User: How does a nanobody hold a surface where strand backbone and greasy side chains lie among histidines and charged groups? The target is a quercetin dioxygenase-like cupin family protein from the Terrabacteria group.

Target sequence: MPHLNVRRIVTGHDSEGNAVIREDKTMETKVLGAEAEMVLAWTTAEFPSDNSDEFDGALREVRRVSPGGSVLQFVTMHPHTASKHHRTHSLDYGIVLEGHVTLQLDNGEETVCGPGDVVIQRGTIHTWRNDTDEPTKVAFILLDAKPVEIAGKVLEPEN

Starting nanobody: QVQLVESGGGLVQAGGSLRLSCAASGRTSSIQAMGWFRQAQGKEREFVATIGSIGGSTYYTNSVKGRFTISRDDATNTVYLQMNSLKPEDTAIYYCAAIVADGMFSYISESDYDYWGQGTQVTVSS

Advisor: It has to cover nonpolar patches while finding partners for the polar groups it buries. Here the binder's CDR3 pairs backbone to backbone with target H80, A82 and K84, while its CDR2 rests against target H80 and H85. Every structure and effect on binding is a model's plausible estimate, with nothing measured. Numbering runs sequentially along each chain, without an antibody scheme, and each candidate is compared with the incumbent, the best design so far.

User: What does M104F+F105Y+Y107N+D112R do in CDR3?

Advisor: It is predicted to be very harmful. The start has binder M104 against target E35, A36, M77, A82 and S83, and binder F105 and Y107 paired with the target strand. The candidate has no reliable pose, and no single change can be blamed.

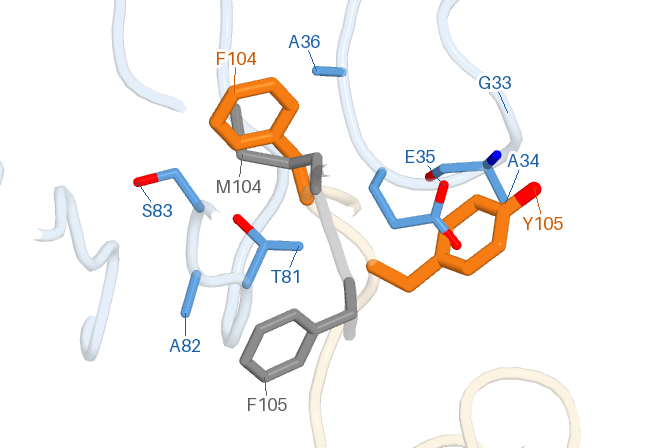
M104F and F105Y overlaid on the starting pose near target E35, A36 and A82, with old side chains gray, new ones orange and target residues blue. Throughout, dashed lines are the polar contacts of just the one model drawn; the text counts only contacts that most of the models share.

User: And M104D alone?

Advisor: This is predicted to be severely harmful, and the binding pose becomes uncertain. Methionine lies against target A36, M77 and A82, so aspartate would probably bury a charge in nonpolar surroundings, close to the target's acidic E35.

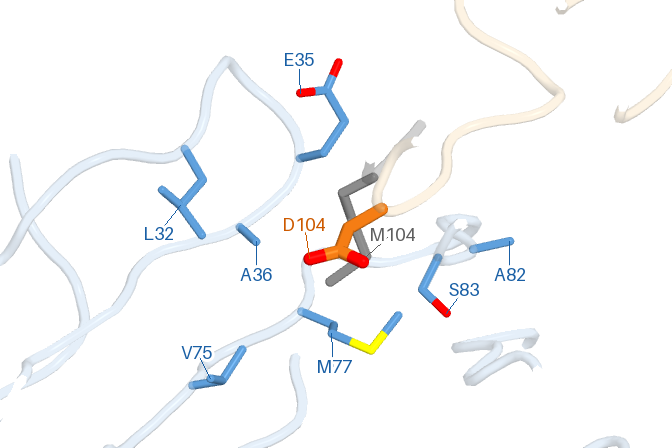
M104D overlaid on the starting pose among target E35, A36, M77 and A82.

User: What about D112S, further along CDR3?

Advisor: D112S is predicted to be helpful and becomes the incumbent. The aspartate sits near the like charge of target E35, whereas serine hydrogen-bonds to it, apparently trading repulsion for attraction. In CDR1, binder Q32 also gains contact with target K84.

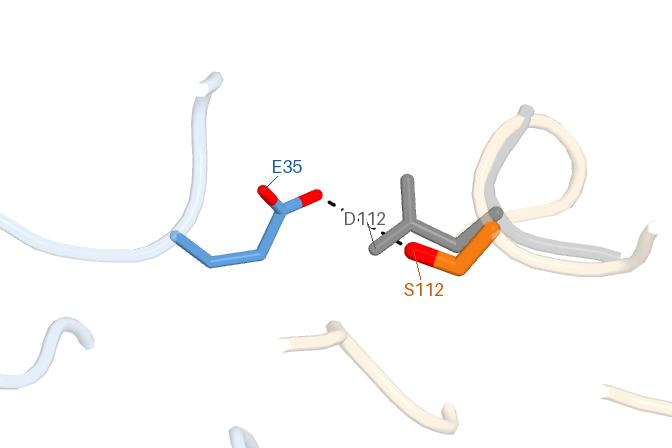
D112S beside target E35.

User: How does G55Y+G103H+F105R+S106H fare?

Advisor: The set is predicted to be very harmful, with no dependable pose. In the incumbent, binder G55 grazes target Q104, binder S106 grazes target H80 and T81, and binder G103 and F105 bond to the target's backbone. Larger side chains may crowd these close approaches.

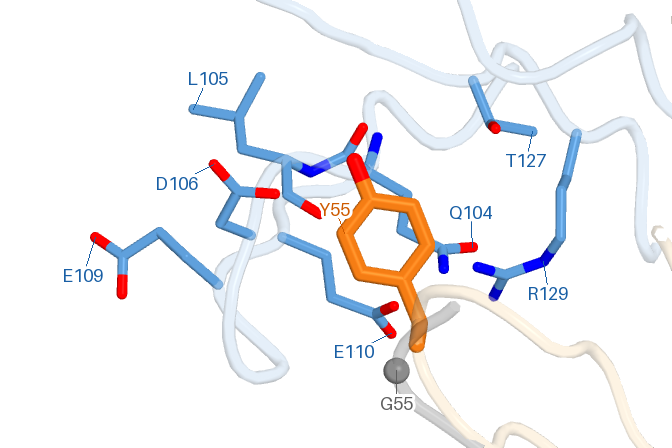
G55Y overlaid on the incumbent's pose near target Q104, T127 and R129.

User: And S57D+F105V+Y107N?

Advisor: These too are predicted to be strongly harmful, leaving the placement uncertain. Binder S57 only brushes target Q104 and R129, but binder F105 lies on target A82, and binder Y107 covers target H80 and T81 and hydrogen-bonds to D131. Losing both rings is a plausible cause.

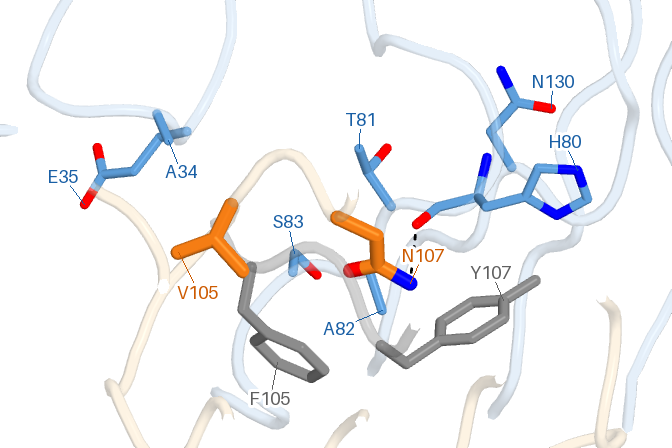
F105V and Y107N near target H80, T81 and A82.

User: What happens with F105Y by itself?

Advisor: The added hydroxyl is predicted to be helpful, and this candidate takes over. Tyrosine keeps the backbone bond and packing with target A82, loses contact with S83 and makes no new bond, so the contacts leave the gain unexplained.

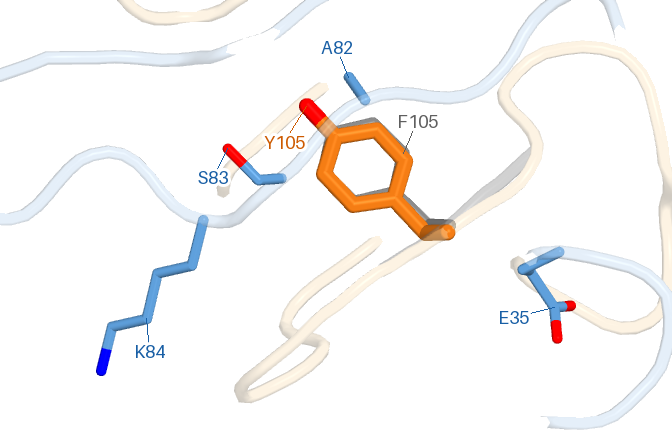
F105Y near target E35, A82, S83 and K84.

User: What about I54L+D102E+G103R+S111Y?

Advisor: Together they are predicted to be very harmful. Binder L54 keeps isoleucine's contacts with target H85 and Q104, binder E102 keeps the salt bridge to target K84, and binder position 111 stays off the interface. Binder R103, however, loses glycine's backbone bond to target K84. That suggests glycine matters here, though G103R is not isolated.

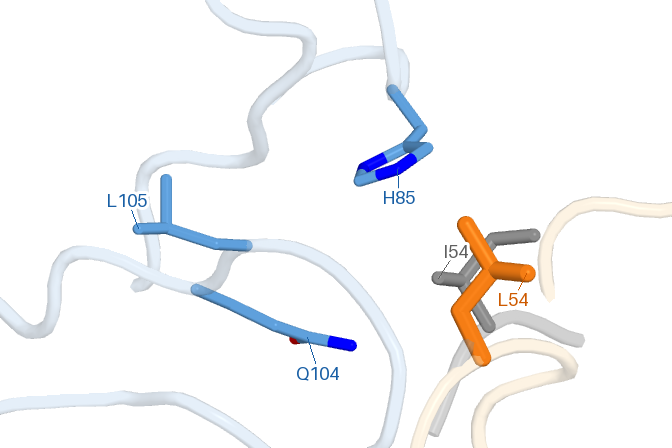
I54L beside target H85, Q104 and L105.

User: And I54F+S57D+Y59S, all in CDR2?

Advisor: This trio is predicted to be helpful and is carried forward. Binder F54 retains the packing on target H85 and the backbone hydrogen bond to Q104. Binder D57 turns a glancing touch into a salt bridge with target R129 and a hydrogen bond to Q104, while binder S59 gives up tyrosine's contact with target H80. The credit cannot be divided from this comparison.

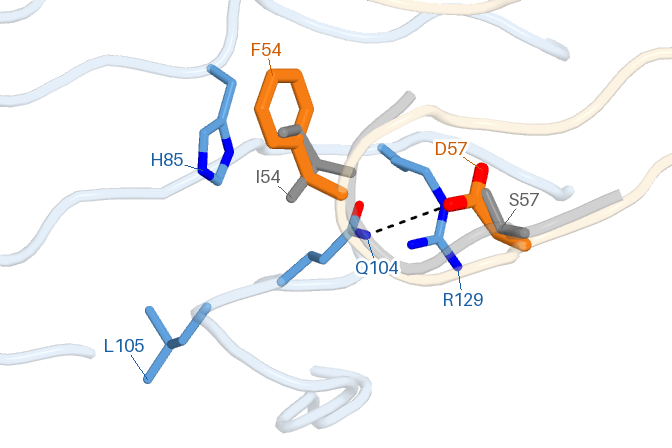
I54F and S57D near target H85, Q104 and R129.

User: What does M104W do?

Advisor: It is predicted to be harmless, with no clear gain, so the incumbent stays. Tryptophan keeps methionine's contacts and also reaches target L32, V75 and W128, so the pocket appears roomy. Binder F54 loses its backbone bond to target Q104, which may offset the extra packing.

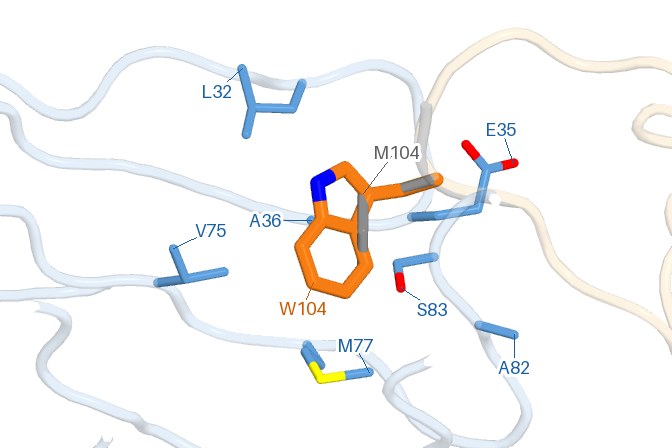
M104W among target L32, A36, V75 and M77.

User: And F54Y?

Advisor: F54Y is predicted to be neutral and is not kept. Either ring lies on target H85 with the same backbone bond to Q104, and the hydroxyl finds no steady partner.

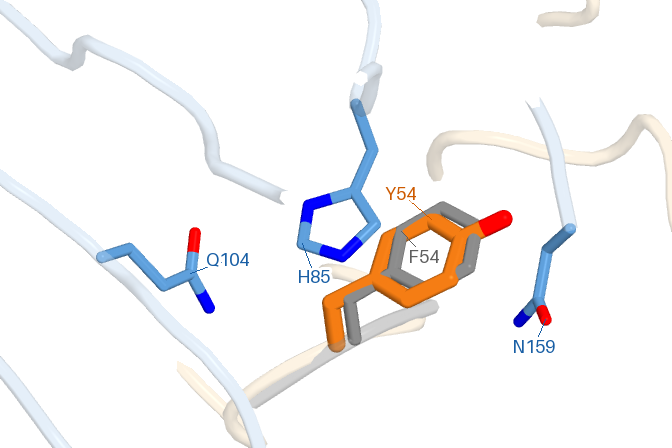
F54Y near target H85, Q104 and N159.

User: What about going back with Y105F?

Advisor: The reversal is predicted to be harmful. Phenylalanine keeps the bond and packing with target A82 but not the contact with S83, and binder M104 slips off target A82. Tyrosine is preferred in both directions, though no bond to its hydroxyl accounts for that.

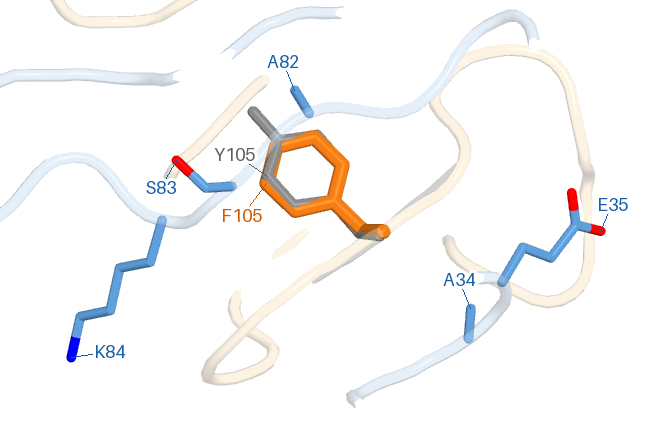
Y105F near target A82, S83 and K84.

User: How does D57S+S59Y+I99V+M104W compare?

Advisor: The combination is predicted to be helpful, making it the new incumbent. Binder S57 still touches target R129 but gives up the salt bridge and the hydrogen bond to Q104. Binder Y59 returns to target H80, which also gains a hydrogen bond from binder Y107. Binder W104 again extends to target L32, V75 and W128, while binder position 99 remains without steady contact. Since M104W alone is neutral, the gain seems to need at least some of the other changes.

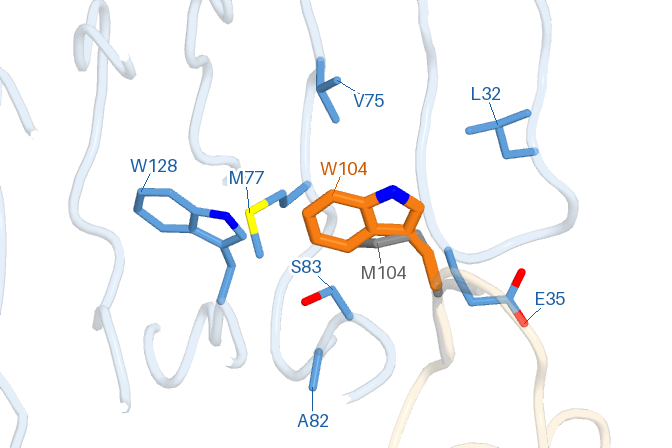
M104W among target L32, V75, M77 and W128.

User: What about F54L?

Advisor: Leucine is predicted to be harmful. It keeps target H85 and Q104, loses phenylalanine's contact with N159, and reaches L105, D106, H126 and T127. Binder Q32 and S57 gain hydrogen bonds, while binder D102 loses its backbone bond to target R64. Despite the wider contact, a flat ring may suit target H85 better.

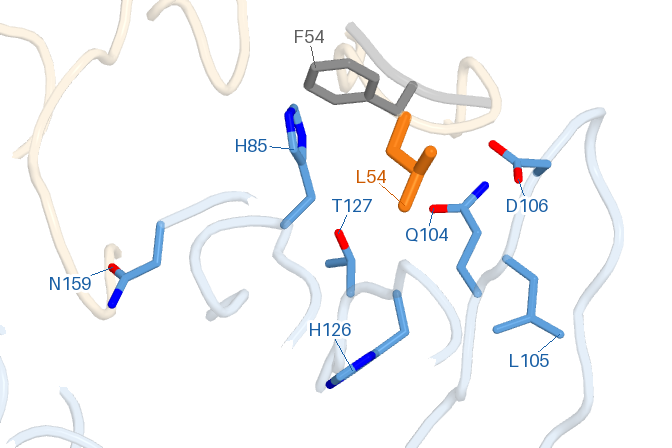
F54L near target H85, L105, H126 and N159.

User: And Q32Y+W104Q+Y105H+Y107T?

Advisor: This candidate is predicted to be severely harmful, and no trustworthy pose emerges. It replaces binder Q32, which touches target K84 and bonds to the H85 backbone, along with the CDR3 aromatics that fill the pocket and cover target H80 to A82. Much of the packing probably goes at once.

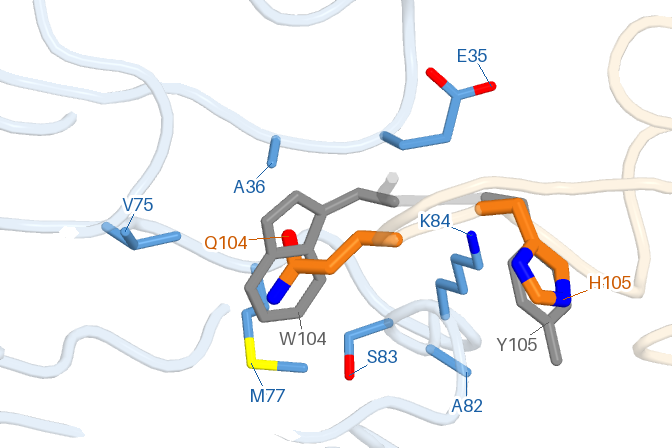
W104Q and Y105H overlaid on the incumbent's pose near target V75, M77 and A82.

User: What does Y105I do?

Advisor: On its own it is predicted to be very harmful. The bond and packing with target A82 survive, but binder Q32, D102 and Y107 lose links to target K84, R64 and H80 respectively, despite some gains elsewhere. A branched side chain in place of a ring may shift the loop.

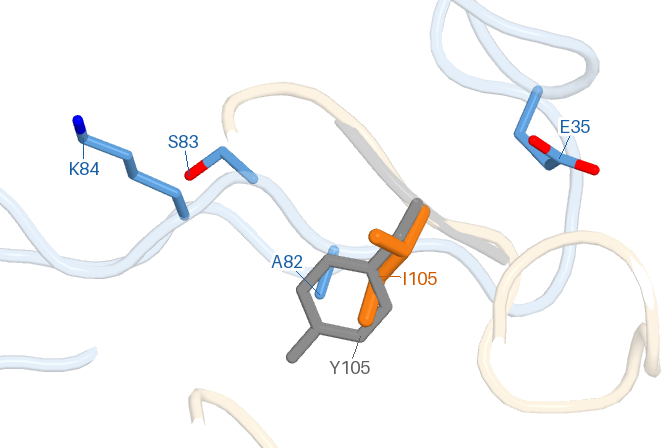
Y105I near target E35, A82 and K84.

User: And Y105H?

Advisor: Histidine is predicted to be harmful, though less so than isoleucine. It keeps the contacts with target A82 and adds a hydrogen bond to that backbone, while binder D102 loses its backbone bond to target R64. A small ring seems only a partial substitute for tyrosine.

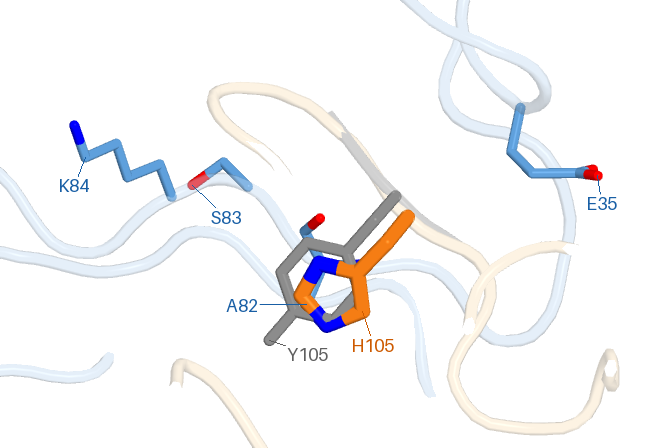
Y105H near target A82, S83 and K84.

User: What about F54I?

Advisor: Restoring isoleucine is predicted to be harmful. The contacts with target H85 and Q104 remain, but the one with N159 goes. Because tyrosine matches phenylalanine and leucine also falls short, this position appears to prefer an aromatic ring.

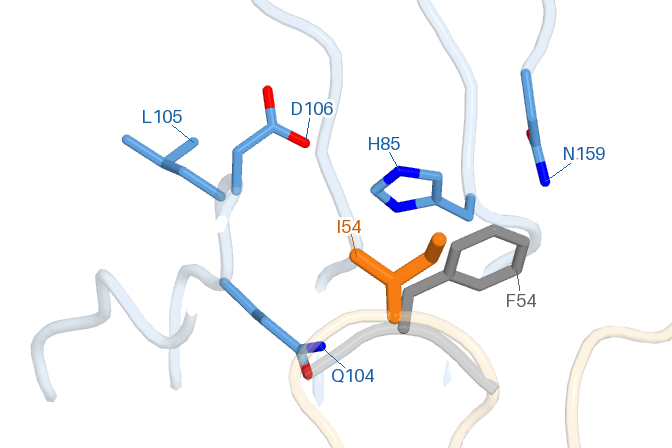
F54I near target H85, Q104 and N159.

User: And Y107H?

Advisor: That change is predicted to be very harmful. Tyrosine packs on target H80 and T81 and hydrogen-bonds to H80, D131 and the N130 backbone, whereas histidine keeps only the backbone pairing with H80. Binder Y59 also moves from target H80 to D131. Histidine is probably too short to span this site.

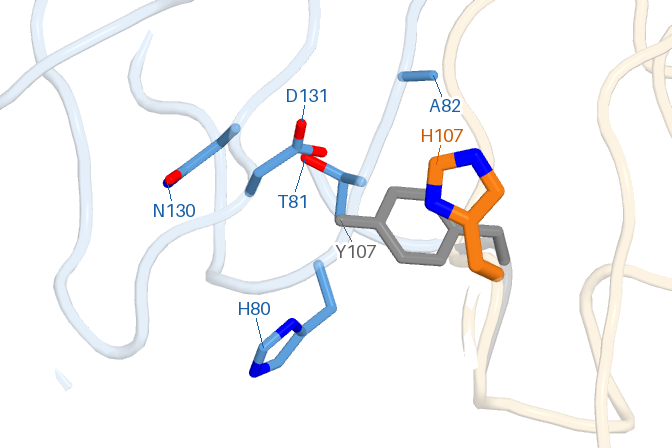
Y107H near target H80, T81, N130 and D131.

User: Which design comes out best, and what does this target want?

Advisor: The best carries I54F+I99V+M104W+F105Y+D112S. It has a confidently modelled interface and is predicted to be far better than the start.

Final nanobody: QVQLVESGGGLVQAGGSLRLSCAASGRTSSIQAMGWFRQAQGKEREFVATIGSFGGSTYYTNSVKGRFTISRDDATNTVYLQMNSLKPEDTAIYYCAAVVADGWYSYISESSYDYWGQGTQVTVSS

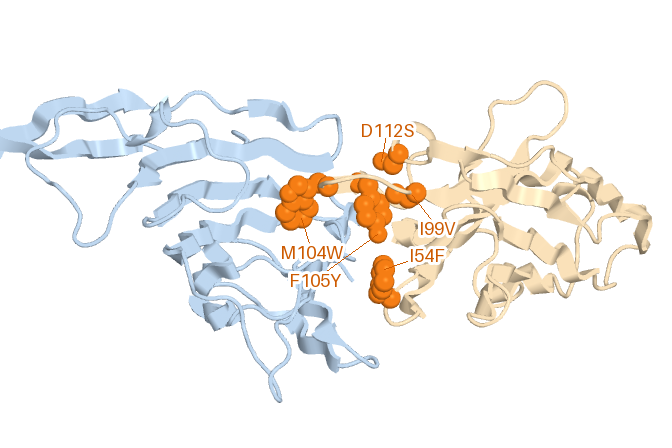
The whole final complex, with the target pale blue, the binder pale orange and side chains that differ from the start as orange spheres.

The predictions favor a CDR3 whose G103, Y105 and Y107 pair with the backbone of target K84, A82 and H80. Tyrosine is the best residue tried at binder 105 and 107. Binder 104 suits a large nonpolar side chain, methionine or tryptophan, in the pocket around target A36 and M77, and binder 54 suits phenylalanine or tyrosine against target H85.

Around that core, they favor serine at binder 112 facing target E35, and the best design keeps binder D102 bridging to target R64 and K84 and binder Y59 on target H80. They disfavor aspartate at binder 104 or 112, leucine or isoleucine at 54, isoleucine or histidine at 105, and histidine at 107. Enlarging binder G103 also looks risky, although that evidence comes only from combined changes.